Designing a minibinder for PqqD

The target is PqqD from Chloroflexota, a peptide chaperone in pyrroloquinoline quinone biosynthesis. Its site spans an exposed strand edge, the strand surface beside it and a groove between helices.

Target sequence: MTYAEEVPHRLAGLIWREVDDGTVIVSPTAGKIRVLNQIGSTIWELVDGTRSVTAIEAQLVATFKDVPRDRISQDLQAFLTDLTERGLVTWA

Starting binder, 64 residues: MSNFELSEEERRRFNAKAQELLSQNPDDYDPVIEFFAEILKEYRPEGGFSGAYIFELDLKFPFQ

Computed backbone of the complex, before any changes:
Amino acid sequence: MTYAEEVPHRLAGLIWREVDDGTVIVSPTAGKIRVLNQIGSTIWELVDGTRSVTAIEAQLVATFKDVPRDRISQDLQAFLTDLTERGLVTWA
Amino acid sequence: MSNFELSEEERRRFNAKAQELLSQNPDDYDPVIEFFAEILKEYRPEGGFSGAYIFELDLKFPFQ
Repeated sequence: MTYAEEVPHRLAGLIWREVDDGTVIVSPTAGKIRVLNQIGSTIWELVDGTRSVTAIEAQLVATFKDVPRDRISQDLQAFLTDLTERGLVTWA
Repeated sequence: MSNFELSEEERRRFNAKAQELLSQNPDDYDPVIEFFAEILKEYRPEGGFSGAYIFELDLKFPFQ
């Protein structure tokens, strides 16, 4: 369960670069490479340890005006869960 | 949410390329990042918010 006031942040030690079409993430300790498309990259940029889930959602709603808020909320929660399970995001 | 699945051939090819680049420059991840940045151009998704793409490769020789 993700509370709206919780603050996710990128795990330390990852090597990543945002590019025009997405983000490439290298996890040396896990021995893995992960690639995010432009949507995932937008979320990744916001998960910098300074924004609660509520603040991230608000920014995505402002950015993706043609997408219903319920859809953004569901996809954001699912994506953050996925990133957490993959060892890319942790929570304060 | 949806994850992108690589074909078995693509997975082998990308893994082999990543291992090659890392063995040439073990302390420099930029060549690997540049390679996958070019791959990302080929896998541009169409459509809206419904899909954040994630795929992953195991990097066996640097971390095993």

At the start, binder residues 53 to 59 run along target G31 to N37, pairing backbone to backbone. The binder's second helix lies over target R17 and V24, and its loop around F49 reaches the target's helices. Every structure and binding outcome here is a computational prediction; nothing has been measured. Each step makes several swaps in the current lead, the best design so far, and is compared with it. Swapped residues always belong to the binder.

1. True or false: L40->N/Y53->K/L59->V is predicted to outperform the starting design. Result: True, and it becomes the current lead. In the second helix, N40 trades packing on target D21 and G22 for a hydrogen bond to the D21 backbone. K53 keeps the hydrogen bonds to target N37, and V59 the one to G31. Binder F4 also settles against target V35, L36 and N37. No single swap can be credited.

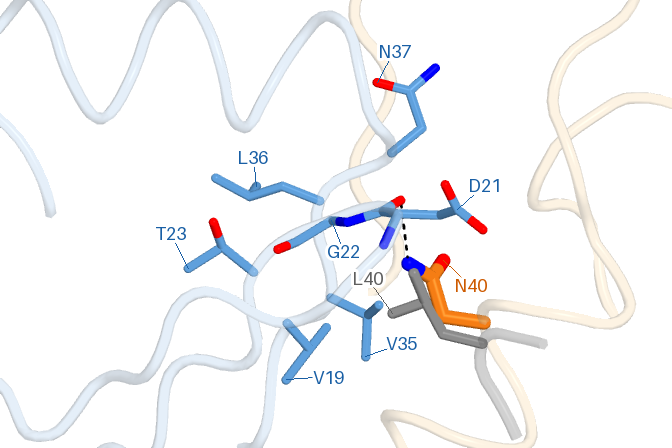
L40->N near target D21, G22 and V35, with the old side chain gray, the new one orange and target residues blue. In every panel, a dashed line is a polar contact in that particular model; the discussion ignores those that don't recur across predictions.

2. If F36->G/F55->L were made, would you expect a stronger or weaker binder? Result: Stronger, by prediction, and both swaps are kept. Helix position 36 gives up most of its packing on target V24, I33 and V35. L55 keeps the strand's backbone bond to V35, while binder N40 loses its bond to D21. These losses do not explain the gain, though removing two rings may relieve crowding.

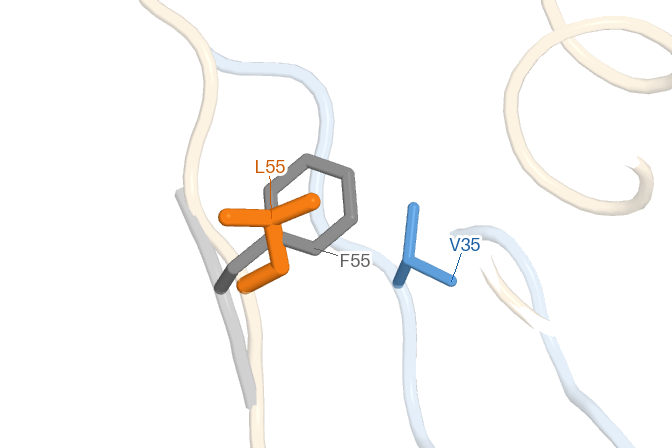
F55->L beside target V35.

3. Is R44->G/K53->P predicted to bind less or more avidly than the current lead? Result: Far less avidly. In the loop, G44 loses the salt bridge to target D21. Proline has no backbone NH to donate, and position 53 loses its hydrogen bonds to target N37, as does binder G51. Either swap could be costly.

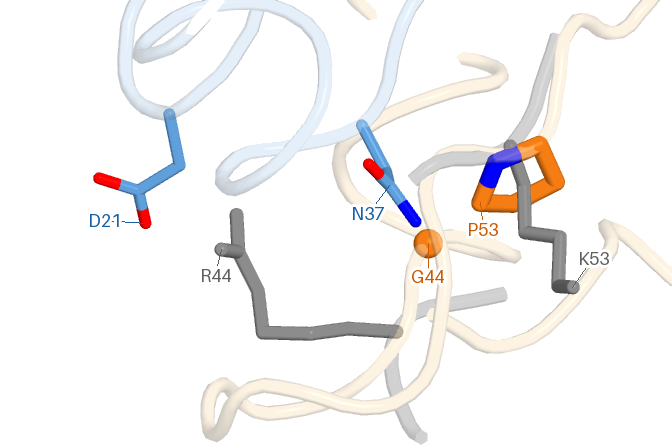
K53->P and R44->G with target N37 and D21.

4. In predicted binding, is F4->D/A52->V/I54->R an improvement or a regression? Result: A large regression. D4 leaves target V35, L36 and N37. V52 loses alanine's fit against target I39 and F79, and R54 loses isoleucine's packing on R34, L36, F79 and R86. Charges probably suit these largely hydrophobic spots poorly, especially an arginine beside two others.

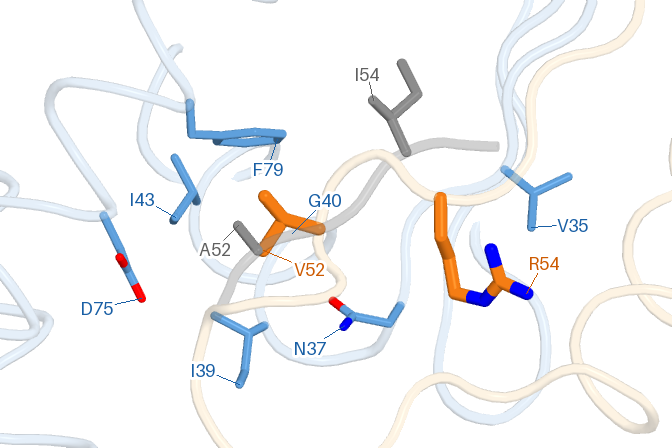
I54->R and A52->V near target N37, I39, D75 and F79.

5. Give a predicted verdict on Y29->F/E56->Y: tighter, looser or the same? Result: Much looser. Helix residue 29 still rests on target I15, V26 and P28. On the strand, Y56 packs and hydrogen-bonds to target K32 but cannot replace glutamate's salt bridges to K32, R34 and R86. The lost charge is the likelier cause, although binder F4 also comes away.

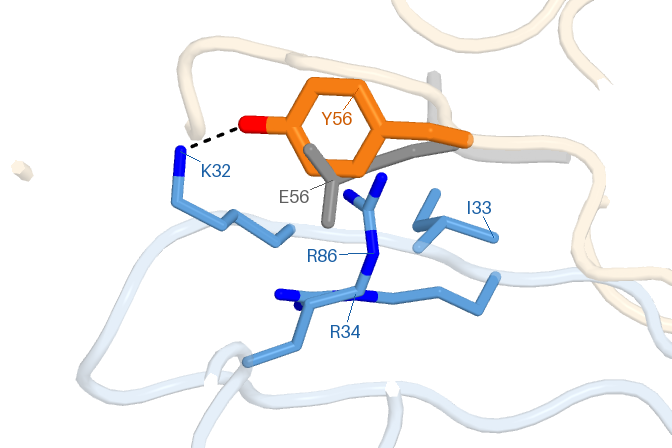
E56->Y among target K32, R34 and R86.

6. Would I54->W/L55->R be expected to bind less well than the current lead? Result: Yes, far less well. W54 touches the same target residues as isoleucine, and R55 keeps the backbone bond to target V35. Binder F4 and I33 lose some packing. The contacts explain little, but tryptophan may be too bulky here, or arginine too polar beside V35.

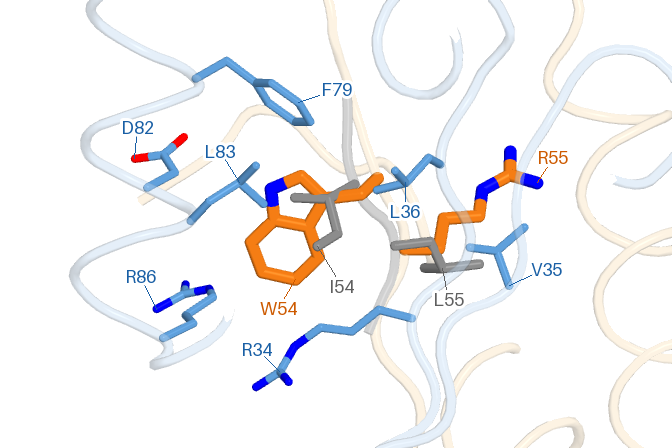
I54->W and L55->R near target V35, L36, F79 and R86.

7. True or false: D58->Q/V59->Q is predicted to outperform the current lead. Result: False, it falls far short. D58 forms a salt bridge with target K32, while V59 bonds to the G31 backbone and packs on I33. Neither glutamine holds a steady contact, and the binder shifts position. This end of the strand may help fix the alignment.

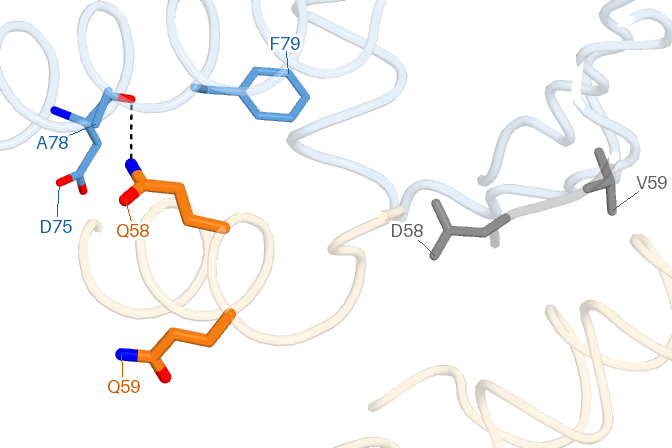
V59->Q and D58->Q, with the old binder laid onto the new pose, near target D75, A78 and F79.

8. Would you expect F49->H/L57->N/F61->V to give a stronger or weaker binder? Result: Much weaker, by prediction. H49 touches only target R71, leaving the hydrophobic I39, F64 and V67. N57 keeps the backbone pairing with target I33. V61 loses the ring's broad contact with target V26, S27, P28, G31 and I33. Shedding so much nonpolar packing plausibly explains the drop.

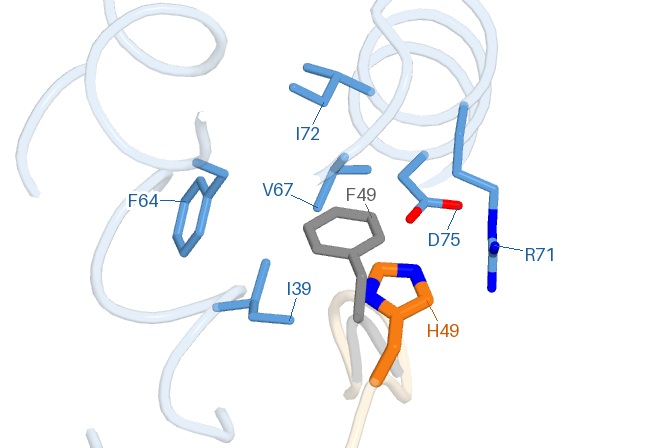
F49->H near target I39, F64, V67 and R71.

9. Is G36->L/F49->P/A52->G modelled to bind less or more avidly? Result: About equally avidly, so the current lead stays. P49 packs only on target V67, and G52 merely grazes I39 and F79. However, L36 adds packing on target V24, I33, R34 and V35, and binder S50 reaches target F64. Gains may offset losses, so F49 is not indispensable in every setting.

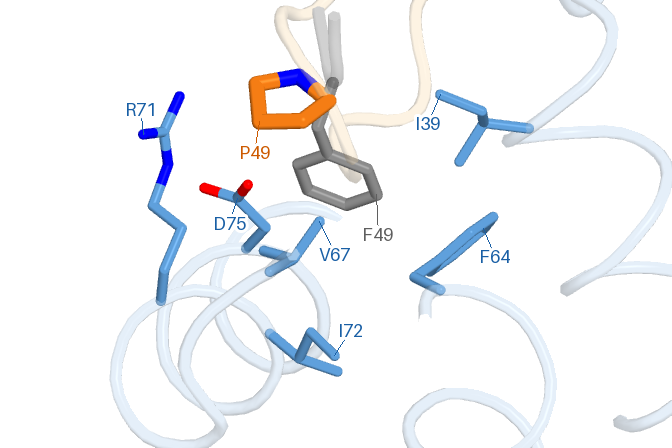
F49->P near target I39, F64 and V67.

10. Is Y29->F/R44->E a predicted improvement or regression? Result: A regression. F29 again keeps tyrosine's packing partners. E44 loses the salt bridge to target D21 and only brushes N37 and Q38. An acid is a poor partner for aspartate, though the missing hydroxyl at 29 could also matter.

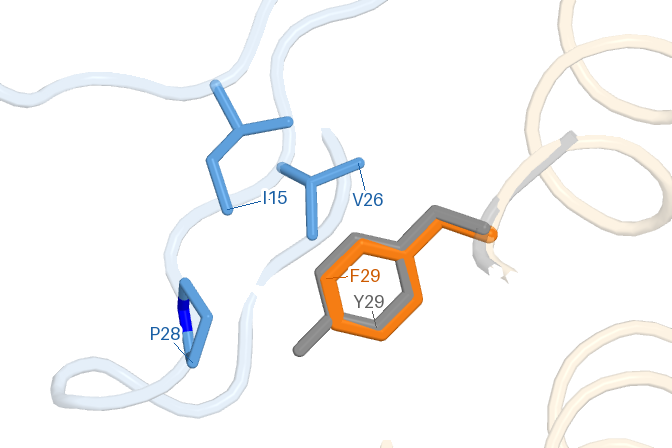
Y29->F against target I15, V26 and P28.

11. What is the predicted verdict on E56->Q/D58->F/F61->Y: tighter, looser or the same? Result: Much looser. The model cannot place this binder reliably, so its contacts are unknown. The swaps remove both acids facing target K32, R34 and R86 and add a hydroxyl to the ring that lay by P28. Lost charge pairing is a plausible cause.

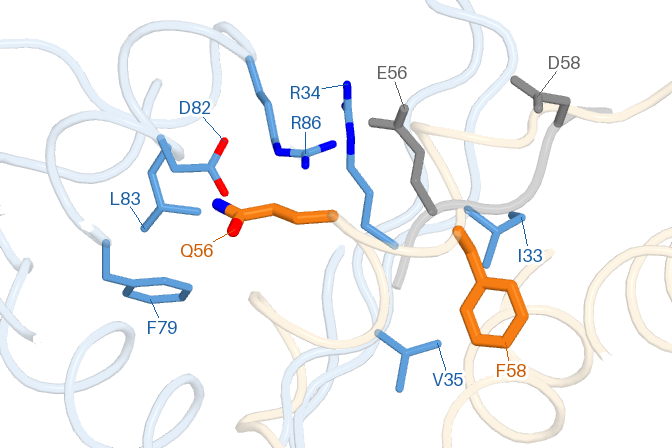
E56->Q and D58->F, with the variant laid onto the earlier design's pose, near target R34, F79 and R86.

12. Would N40->Y/L55->Q be predicted to bind less well? Result: Yes, far less well. Where asparagine makes only light contact, Y40 hydrogen-bonds to target D21 and packs on G22, V35 and N37. Q55 keeps the backbone bond to V35. The added contacts do not explain the loss; a crowded ring or a polar group beside V35 might.

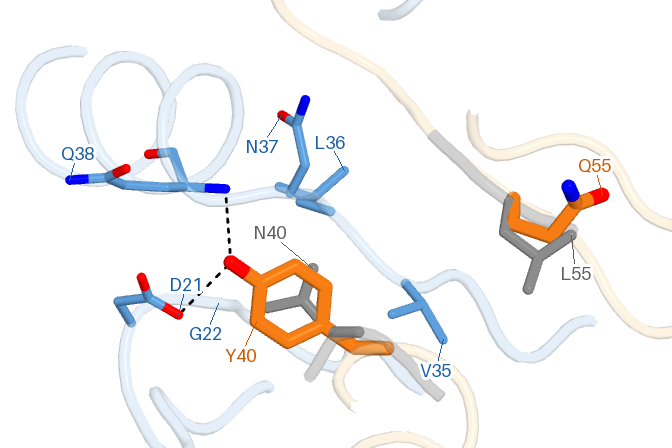
N40->Y and L55->Q near target D21, G22, V35 and N37.

13. True or false: A37->W/L55->H is expected to outperform the current lead. Result: False, it is predicted to do far worse. W37 extends the helix's contact from target V19 to D20 and G22, but binder K41 loses its salt bridge to D20. H55 keeps the backbone bond to target V35. The bulky ring may disturb the helix, and histidine may be too polar at 55.

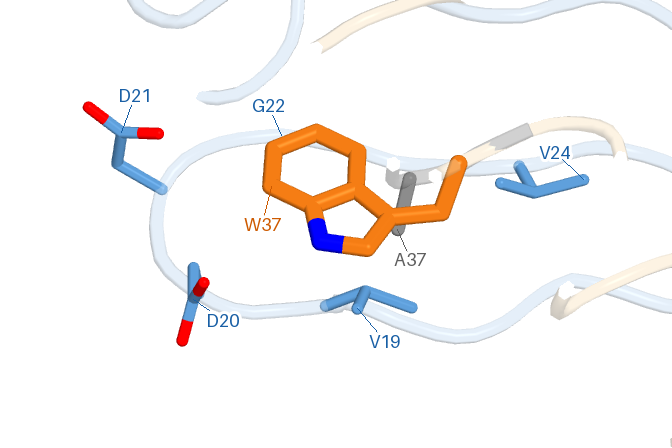
A37->W beside target V19, D20 and G22.

14. If L55->V/D58->N were made, would the modelled binder be stronger or weaker? Result: Weaker. V55 still pairs with the target V35 backbone. N58 turns the salt bridge to target K32 into a neutral hydrogen bond, and binder F4 loses some packing. The missing charge may be responsible, or the shorter side chain at 55.

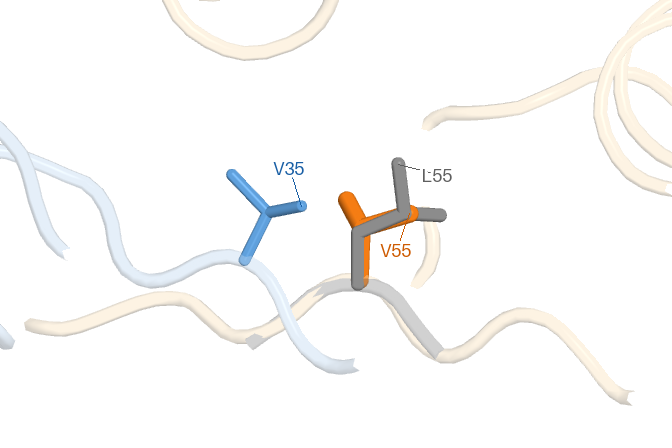
L55->V beside target V35.

15. Is F4->L/I54->L/L57->Y expected to bind less or more avidly? Result: Far less avidly. L4 loses the ring's contact with target V35, L36 and N37. L54 keeps target R34, L36 and R86 but misses F79, suggesting that shape matters as well as hydrophobicity. Y57 preserves the backbone bond to target I33.

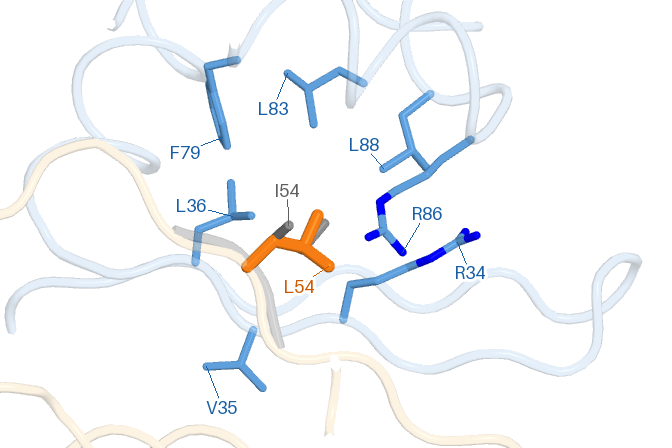
I54->L near target R34, L36, F79 and R86.

16. In predicted binding, is I33->L/K53->T/E56->Y an improvement or a regression? Result: A large regression, with no trustworthy pose to inspect. In the current lead, binder I33 packs on target R17, V24 and V26, K53 bonds to N37, and E56 meets the basic cluster. As in step 5, losing that glutamate is a suspect, but the other swaps may contribute.

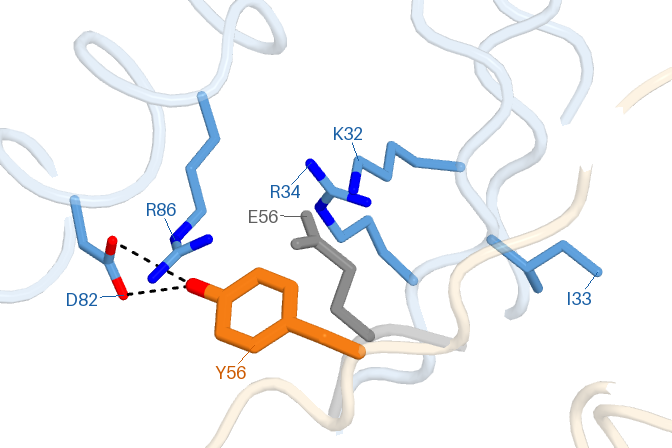
E56->Y near target K32, R34 and R86.

17. Give a predicted verdict on R11->H/E46->S: tighter, looser or the same? Result: Tighter, and this becomes the current lead. Neither position 11, in the first helix, nor 46, in the loop, touches the target steadily before or after. Binder N40 gains a hydrogen bond to target D21, so any benefit is probably indirect.

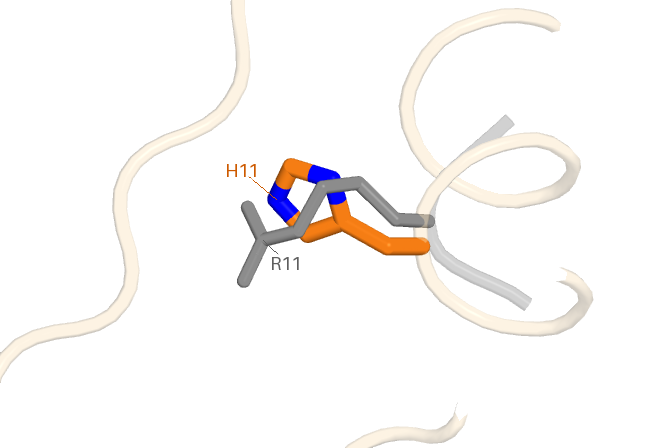
R11->H, with no target residue close enough to be drawn.

18. Would E56->R/L57->P/F61->M be expected to bind less well? Result: Yes, far less well, and the binder's placement is uncertain. R56 reverses the charge that faced target K32, R34 and R86. P57 removes a backbone NH from the strand paired with target I33, and M61 replaces the ring by P28. Any of these could unseat the strand.

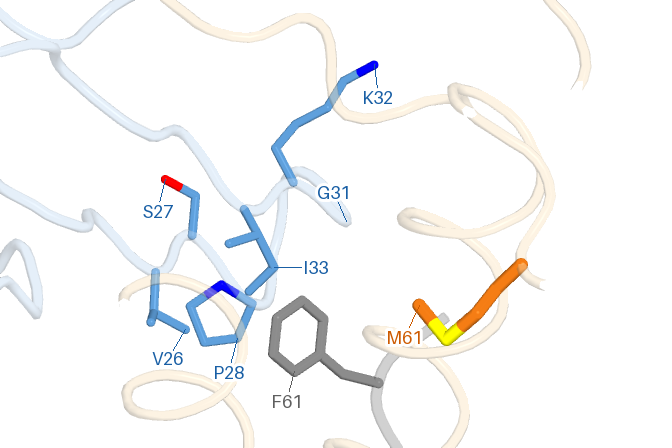
F61->M, with the variant laid onto the earlier design's pose, near target V26, P28 and G31.

19. True or false: E56->R/V59->L is predicted to outperform the current lead. Result: False, it underperforms by a wide margin. L59 restores the starting residue and keeps valine's contacts with target G31 and I33. R56 loses three salt bridges and puts a positive charge near target K32 and R86, making repulsion the likeliest explanation.

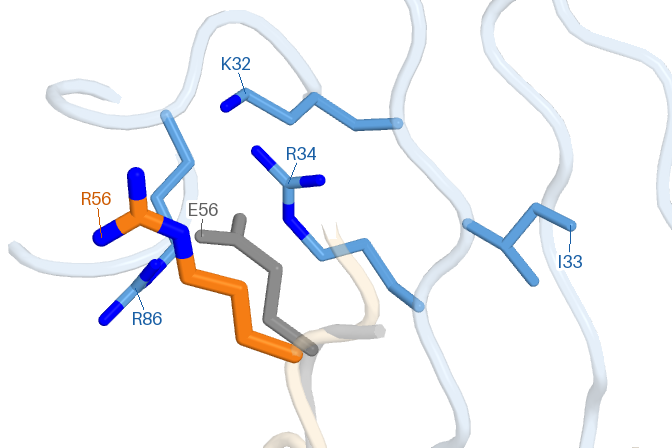
E56->R among target K32, R34 and R86.

The best design comes from step 17 and carries R11->H/F36->G/L40->N/E46->S/Y53->K/F55->L/L59->V. It is predicted to bind far better than the start, with a confidently modelled interface.

Final binder: MSNFELSEEEHRRFNAKAQELLSQNPDDYDPVIEFGAEINKEYRPSGGFSGAKILELDVKFPFQ

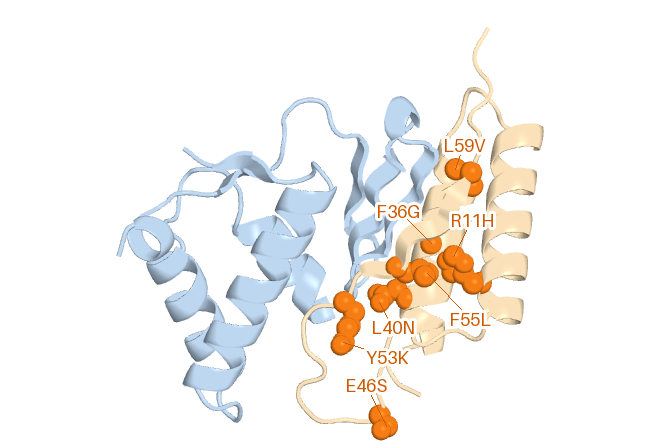
The whole final complex, with the target pale blue, the binder pale orange and side chains that differ from the start as orange spheres.

The predictions favor a binder strand paired with target G31, I33, V35 and N37, with no proline at binder 53 or 57. They favor acids at 56 and 58 facing target K32, R34 and R86; every variant lacking either acid does worse. Binder D30 pairs with target R17, while R44 and N40 engage D21.

Nonpolar contacts complete the fit: binder I54 on target L36 and F79, L55 and F4 by V35, V59 on I33, F61 and Y29 by P28, and binder I33 on V24 and V26. F49 packs on target I39, F64 and V67, though it can be traded away alongside other swaps. The predictions lean against large rings at binder 37, 40 and 54, polar side chains at 55, and above all a positive charge at 56. Because the swaps come in groups, each preference remains an inference.